Scientist: The target is a helix-turn-helix transcriptional regulator: MQPAARHLLRAKDLADARYFEPLTVADLAAAAALSPAHFSREFKRAFGEAPHQYLLTRRLERAAALLRNTDRSVTDICFAVGLGSLGSFTTSFRRVYGASPGDYRDSFPPARRHIRIPGCVAQAYGRPQNRTFREVAAS

The starting nanobody, numbered sequentially along its chain, is: EVQLVESGGGLVQPGGSLTLSCAASGFTFSRYNLAWYRQAPGKKRELVAFITAGGNTNYMDSVKGRFTISRDNAKNSVYLQMNSLRAEDTAVYYCAANNPRTGDLSWGQGTLVTVSS

In silico complex, binder last:
């Protein structure tokens, strides 16, 4: 593996593990030991998205999982995934998922029970393993 | 180690005011979003308000216009100013932040607010 690819993977791993923090492109670039401008170009070339868009995508994917799997309010989920305003969360979520967070949730069974989820729906959305936001480590 | 210590709770009459404080340590405070949650007896814990590292604020509908969240990065503290208090605001109030190691929320011990005649 190329040394630059390892540095880019380190930045991607940081974003994947800590998207709930208000990370900046500068934080990710520092993890890759690159200037922000150079980092952004190389990250997009390697992973297909600019770093800021990558972070947003991770946050929205996590938010979608919380909407499906918990009763938490939309505002609570916004805070939990590191997004900065309810308005921008709603707008970005609608752009990516085609519905408001509330409407998206309403298209799924209540979180208390997942008795019947069509196979194609389950595949399309991917199920997060348990509620990782509350499960840190097995004792 | 993330630590959050709430204070300022107490007994207050309807229509009254209180200021809650939360002193934080164990993480780089200025880089994190902070929140206040509350839990009334027999009810689920609910988010009341949050403030971003950049100072943007968000509130649950029932407290908009009555509660104000703020932060002081020099004191590693987050505050909740509660005005026009109502009986339904009675709860234990918790300060919360994302744990930088795990991504899960870290909580303080809570401070009790009782709104009663």
């Amino acid at each position: 593996m190329q040394p630059a690819a390892r540095h880019l993977l380190r930045a991607k791993d940081l974003a994947d593990a800590r998207y709930f923090e208000p990370l900046t492109v500068a934080d990710l670039a520092a993890a890759a030991a690159l200037s922000p401008a150079h980092f952004s170009r190389e990250f997009k070339r390697a992973f297909g998205e600019a770093p800021h868009q990558y972070l947003l995508t991770r946050r929205l994917e996590r938010a979608a999982a919380l909407l499906r799997n918990t009763d938490r309010s939309v505002t609570d989920i916004c805070f939990a995934v590191g997004l900065g305003s309810l308005g921008s969360f709603t707008t970005s979520f609608r752009r990516v998922y085609g519905a408001s967070p509330g409407d998206y949730r309403d298209s799924f069974p209540p979180a208390r029970r997942h008795i019947r989820i069509p196979g194609c729906v389950a595949q399309a959305y991917g199920r997060p393993q348990n509620r990782t936001f509350r499960e840190v480590a097995a004792s | 180690e993330v630590q959050l210590v709430e204070s300022g709770g107490g007994l207050v009459q309807p229509g009254g005011s209180l200021t809650l404080s939360c002193a934080a340590s164990g993480f780089t405070f200025s880089r994190y979003n902070l929140a206040w949650y509350r839990q009334a007896p027999g009810k689920k814990r609910e988010l009341v308000a949050f403030i971003t590292a950049g100072g943007n604020t968000n509130y649950m509908d029932s407290v908009k216009g009555r509660f104000t969240i703020s932060r002081d990065n020099a004191k590693n503290s987050v505050y909740l100013q509660m005005n026009s208090l109502r009986a339904e605001d009675t709860a234990v109030y918790y300060c919360a932040a994302n744990n930088p190691r795990t991504g899960d929320l870290s909580w303080g011990q809570g401070t009790l607010v009782t709104v009663s005649s």

Colleague: All structures and binding outcomes here are computed predictions, not measurements.

Scientist: In the first round, is the Y32N, N33L, L34W variant expected to keep, gain or lose binding?

Colleague: It is likely to lose a great deal, so the starting design remains our reference. In the binder's CDR1, Tyr32 hydrogen-bonds to target Glu21, Asn33 rests on target Phe79, and Leu34 only grazes that ring. The variant cannot be placed reliably, and no single replacement can be blamed.

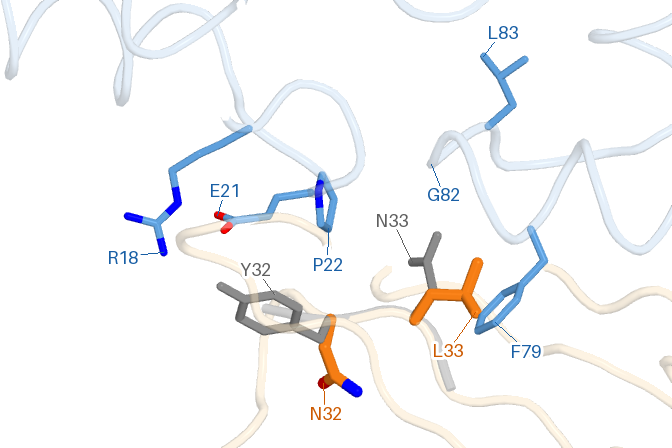
N33L and Y32N on the earlier pose near target Glu21, Pro22 and Phe79, with old side chains gray, new ones orange and target residues blue. Throughout, dashed lines are the polar contacts of just the one model drawn; the description keeps to bonds found in a majority of the models.

Scientist: Does binding get worse or better with N98Y?

Colleague: Much worse, most likely. Asn98 in CDR3 lies against target Phe20, and with tyrosine there is no dependable pose. I infer that the ring is too large for this spot.

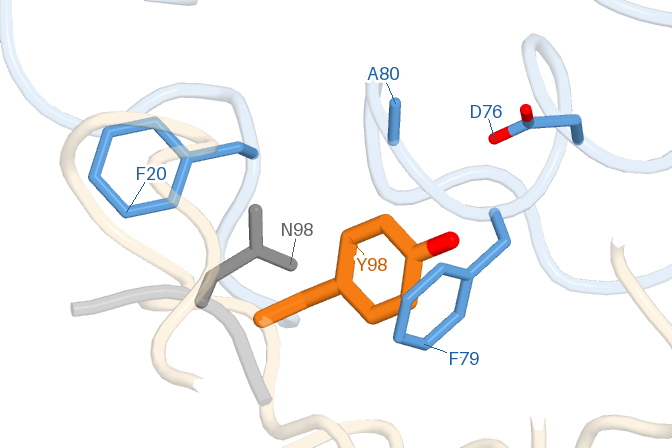
N98Y on the earlier pose, with target Phe20, Asp76, Phe79 and Ala80.

Scientist: Would N98A bind less well than the reference?

Colleague: No, it is predicted to bind better, and becomes the reference. Ala98 sits against target Phe79 and Ala80 instead of Phe20. The binder shifts, its Asn33 hydrogen-bonding to the backbone of both residues and its Thr52 meeting target Gly82. Binder Tyr32 leaves target Glu21, and binder Lys44 loses its salt bridge to target Asp71. The smaller side chain may allow a closer fit that outweighs those losses.

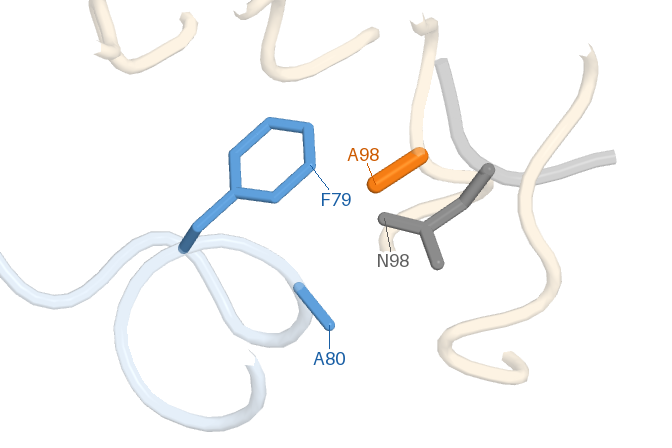
N98A beside target Phe79 and Ala80, with the old binder laid onto the new pose.

Scientist: Would you expect N33R to help the binder engage the target?

Colleague: No, it should hinder engagement severely. Asn33 reaches the target backbone with a short, neutral amide. Arginine yields no trustworthy pose, probably because its long, charged side chain cannot fit the same space.

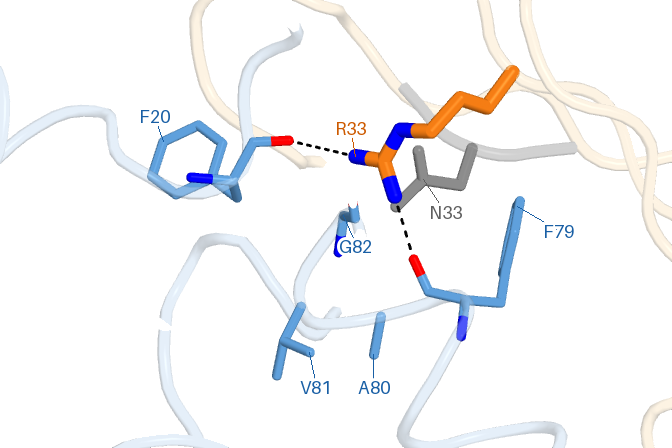
N33R with target Phe20, Phe79, Ala80, Val81 and Gly82.

Scientist: Tell me whether G103V leaves binding better or worse than the reference.

Colleague: Better, by prediction, so it is carried forward. Gly103 in CDR3 offers only a backbone hydrogen bond to target Arg72. Valine preserves that and adds packing against target Arg62, Leu66, Ala80 and Val81, plausibly covering a largely nonpolar patch. As the pose adjusts, binder Asn58 also meets target Ser85.

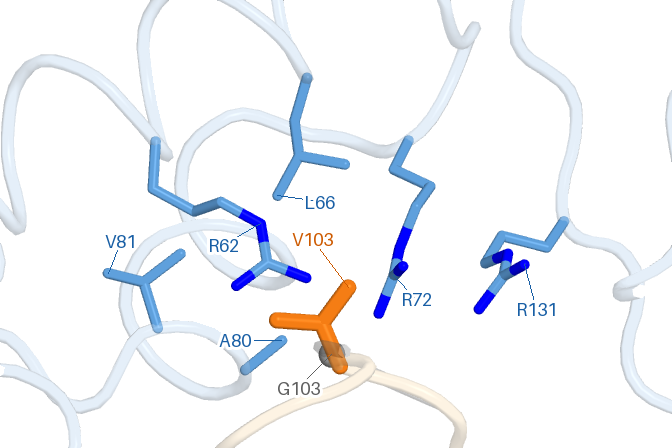
G103V overlaid in the new pose, with target Arg62, Leu66, Arg72, Ala80 and Val81.

Scientist: Is A96F expected to keep, gain or lose binding?

Colleague: It is likely to lose heavily. The methyl group of binder Ala96 touches target Phe79, whereas the variant finds no convincing placement. A second ring presumably crowds the space that Phe79 occupies.

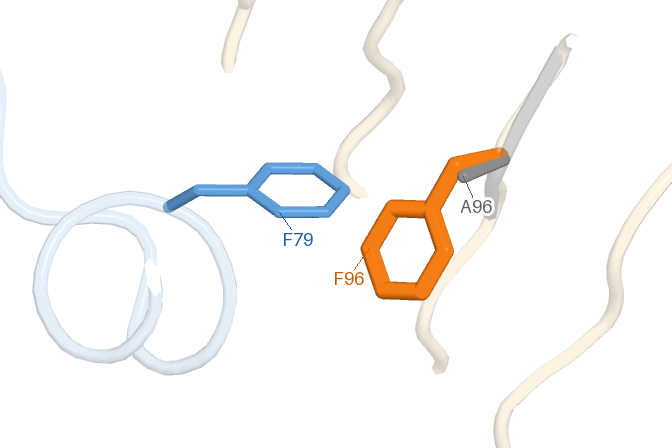
A96F on the earlier pose, beside target Phe79.

Scientist: Does binding get worse or better with N58D?

Colleague: Better, most likely, and this becomes the reference. Like asparagine, Asp58 in CDR2 touches target Ser85 and hydrogen-bonds to the backbone of target Leu86. The pose shifts and binder Asn33 loses its bond to target Phe79, so the contacts alone do not explain the gain. Leu86 begins a helix, where exposed backbone amides may favor a negative charge.

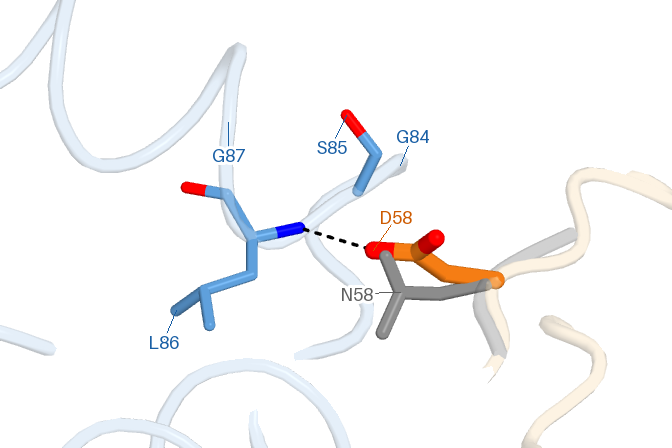
N58D with target Gly84, Ser85, Leu86 and Gly87.

Scientist: Would P100G bind less well than the reference?

Colleague: Yes, far less well in the prediction. The backbone of binder Pro100 hydrogen-bonds to target Arg62, and the glycine variant has no reliable pose. Proline restricts a loop and glycine frees it, so CDR3 may need that restraint in this particular sequence.

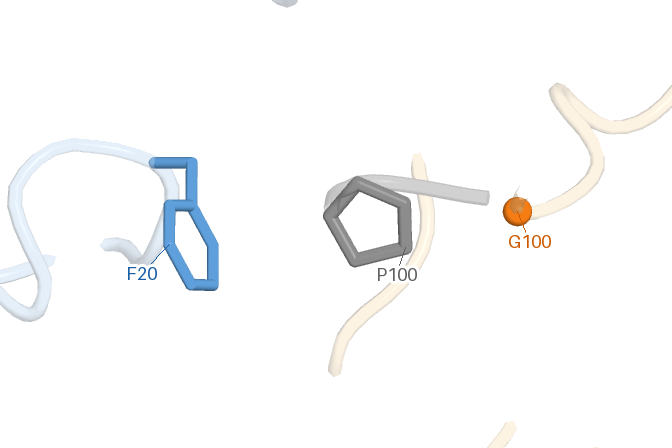
P100G on the earlier pose, near target Phe20.

Scientist: Would you expect L34M to help engagement?

Colleague: No, predicted engagement seems unaffected, and the reference keeps Leu34. Although the pose moves, either side chain only brushes target Phe79, so this conservative replacement probably has little to act on.

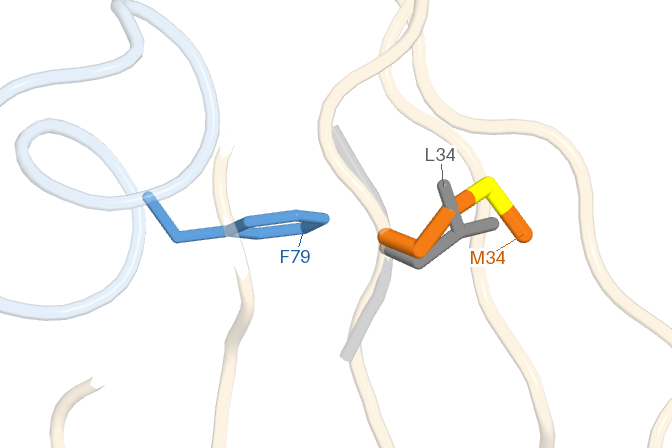
L34M near target Phe79.

Scientist: Tell me whether A35I leaves binding better or worse.

Colleague: Much worse, as modelled. Binder Ala35 lies against target Phe79, and isoleucine leaves the placement uncertain. As at binder position 96, added bulk seems to deny that ring its room.

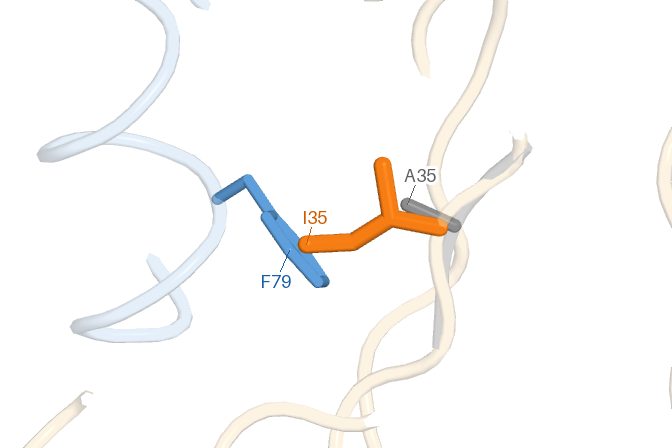
A35I on the earlier pose, beside target Phe79.

Scientist: Is T57N expected to keep, gain or lose binding?

Colleague: It is likely to keep it, and the reference stands. The pose shifts, but threonine and asparagine both merely skim target Gly84, suggesting that this CDR2 side chain contributes little.

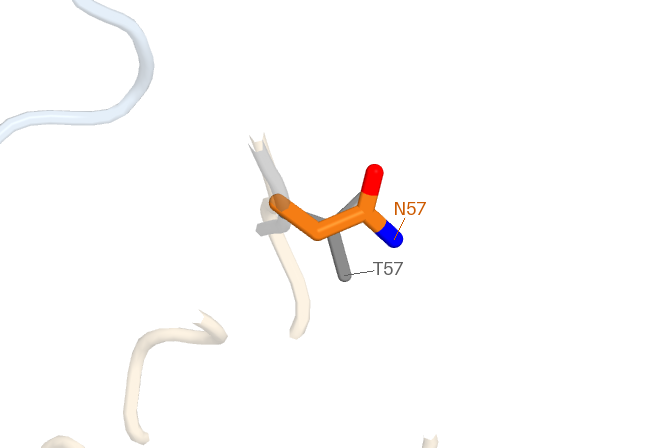
T57N, with no target residue close enough to be drawn.

Scientist: Does binding get worse or better with F50I?

Colleague: Far worse, most likely. Phe50 in CDR2 spans target Cys78, Phe79 and Gly84, while isoleucine reaches only Phe79. In the altered pose, binder Asn33 loses its bond to target Ala80, and binder Asn56 leaves target Gly84. Being hydrophobic is apparently insufficient without the broad, flat ring.

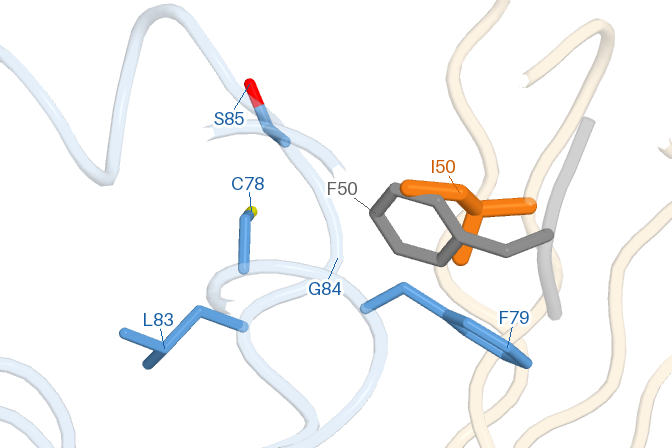
F50I with target Cys78, Phe79, Leu83, Gly84 and Ser85.

Scientist: Would D58W bind less well than the reference?

Colleague: Yes, it is predicted to bind far less well. Tryptophan gives up target Ser85 and the backbone bond to Leu86, settling against target Thr75. The binder moves, its Phe50 losing target Gly84, although its Asn33 regains the bond to target Phe79. This supports the idea that the start of that helix suits a small hydrogen-bond acceptor.

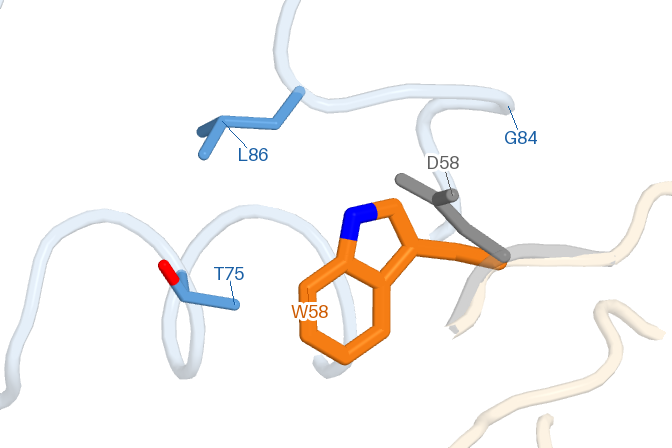
D58W overlaid in the new pose, with target Thr75, Gly84 and Leu86.

Scientist: Would you expect a round combining R31M, P100G and L105I to help engagement?

Colleague: Yes, it should help, and all three enter the reference. Binder Arg31 has no consistent partner, whereas Met31 lies against target Glu21 and Pro22. Gly100 loses proline's backbone bond to target Arg62 and only grazes target Phe20, Ala80 and Val81. Ile105 touches target Phe79 as leucine does, and the shifted pose restores the bond from binder Asn33 to that residue's backbone.

P100G alone is predicted to be very harmful in the same background, so one or both companions appear to compensate. Methionine's new packing is a plausible contributor, but no variant isolates it.

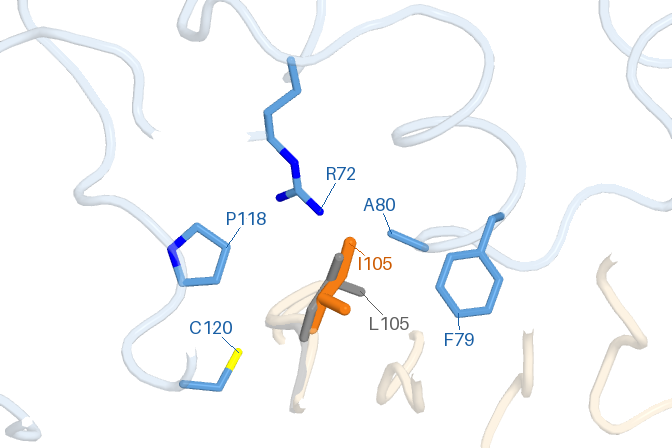
L105I overlaid in the new pose, with target Arg72, Phe79, Ala80, Pro118 and Cys120.

Scientist: Tell me whether F50N leaves binding better or worse than the reference.

Colleague: Worse, by prediction, so binder Phe50 stays. Asparagine still touches target Phe79 and hydrogen-bonds to the backbone of target Gly84, but no longer reaches Cys78. With the change in pose, binder Asn33 loses its bond to Phe79 and binder Asn56 leaves Gly84. The new polar contact apparently cannot repay the loss of the ring.

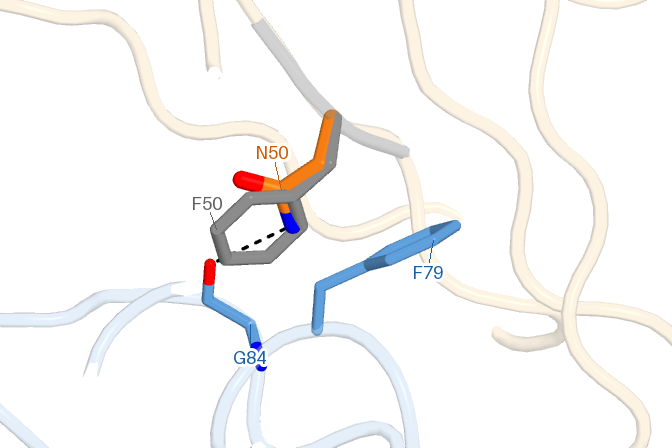
F50N overlaid in the new pose, with target Phe79 and Gly84.

Scientist: Is I105V expected to keep, gain or lose binding?

Colleague: It is likely to keep it, and the reference retains Ile105. The shorter valine still reaches target Phe79, so isoleucine's extra carbon seems dispensable.

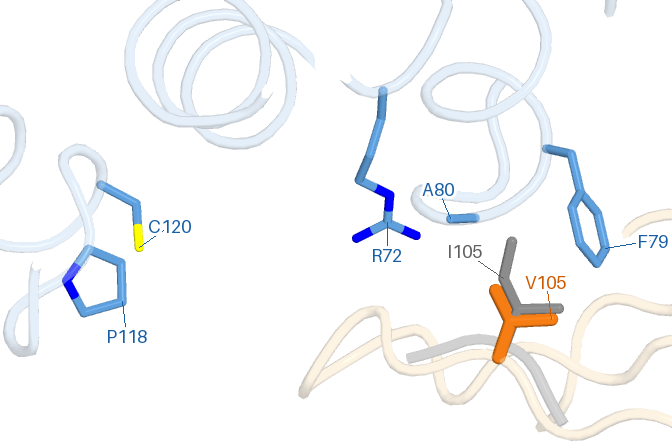
I105V with target Arg72, Phe79, Ala80, Pro118 and Cys120.

Scientist: Which design comes out best overall?

Colleague: The one carrying R31M, N58D, N98A, P100G, G103V and L105I. Its interface is modelled with confidence, and it is predicted to bind far better than the starting nanobody.

Its sequence is: EVQLVESGGGLVQPGGSLTLSCAASGFTFSMYNLAWYRQAPGKKRELVAFITAGGNTDYMDSVKGRFTISRDNAKNSVYLQMNSLRAEDTAVYYCAAANGRTVDISWGQGTLVTVSS

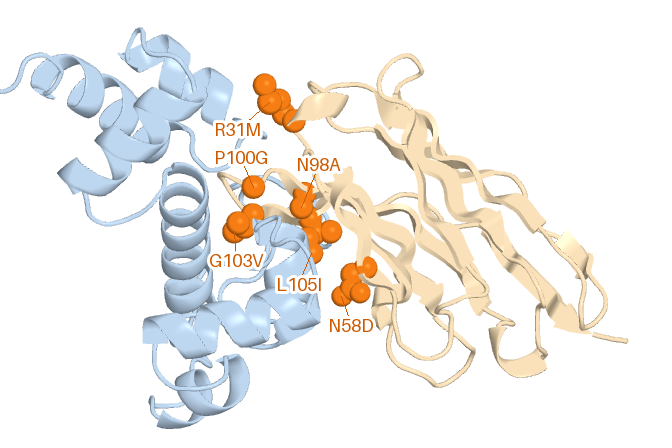
The whole final complex, with the target pale blue, the binder pale orange and side chains that differ from the start as orange spheres.

Scientist: What does this target want from a binder?

Colleague: The predictions favor a close fit around target Phe79, with alanines at binder positions 35, 96 and 98, an aromatic ring at 50 and a branched aliphatic side chain at 105. Short polar groups suit the exposed target backbone: binder Asn33 at Phe79 and Ala80, and binder Asp58 at Leu86. Framework Tyr37 also touches Phe79 and hydrogen-bonds to target Asp76, though no round tests it.

Around that core, they favor binder Val103 against target Leu66, Ala80 and Val81. Binder Met31 near target Glu21 and Pro22 is supported only in combination. On the binder, they argue against bulk at 35, 96, 98 or 58, arginine at 33, removing the ring at 50, and glycine at 100 without its accompanying replacements.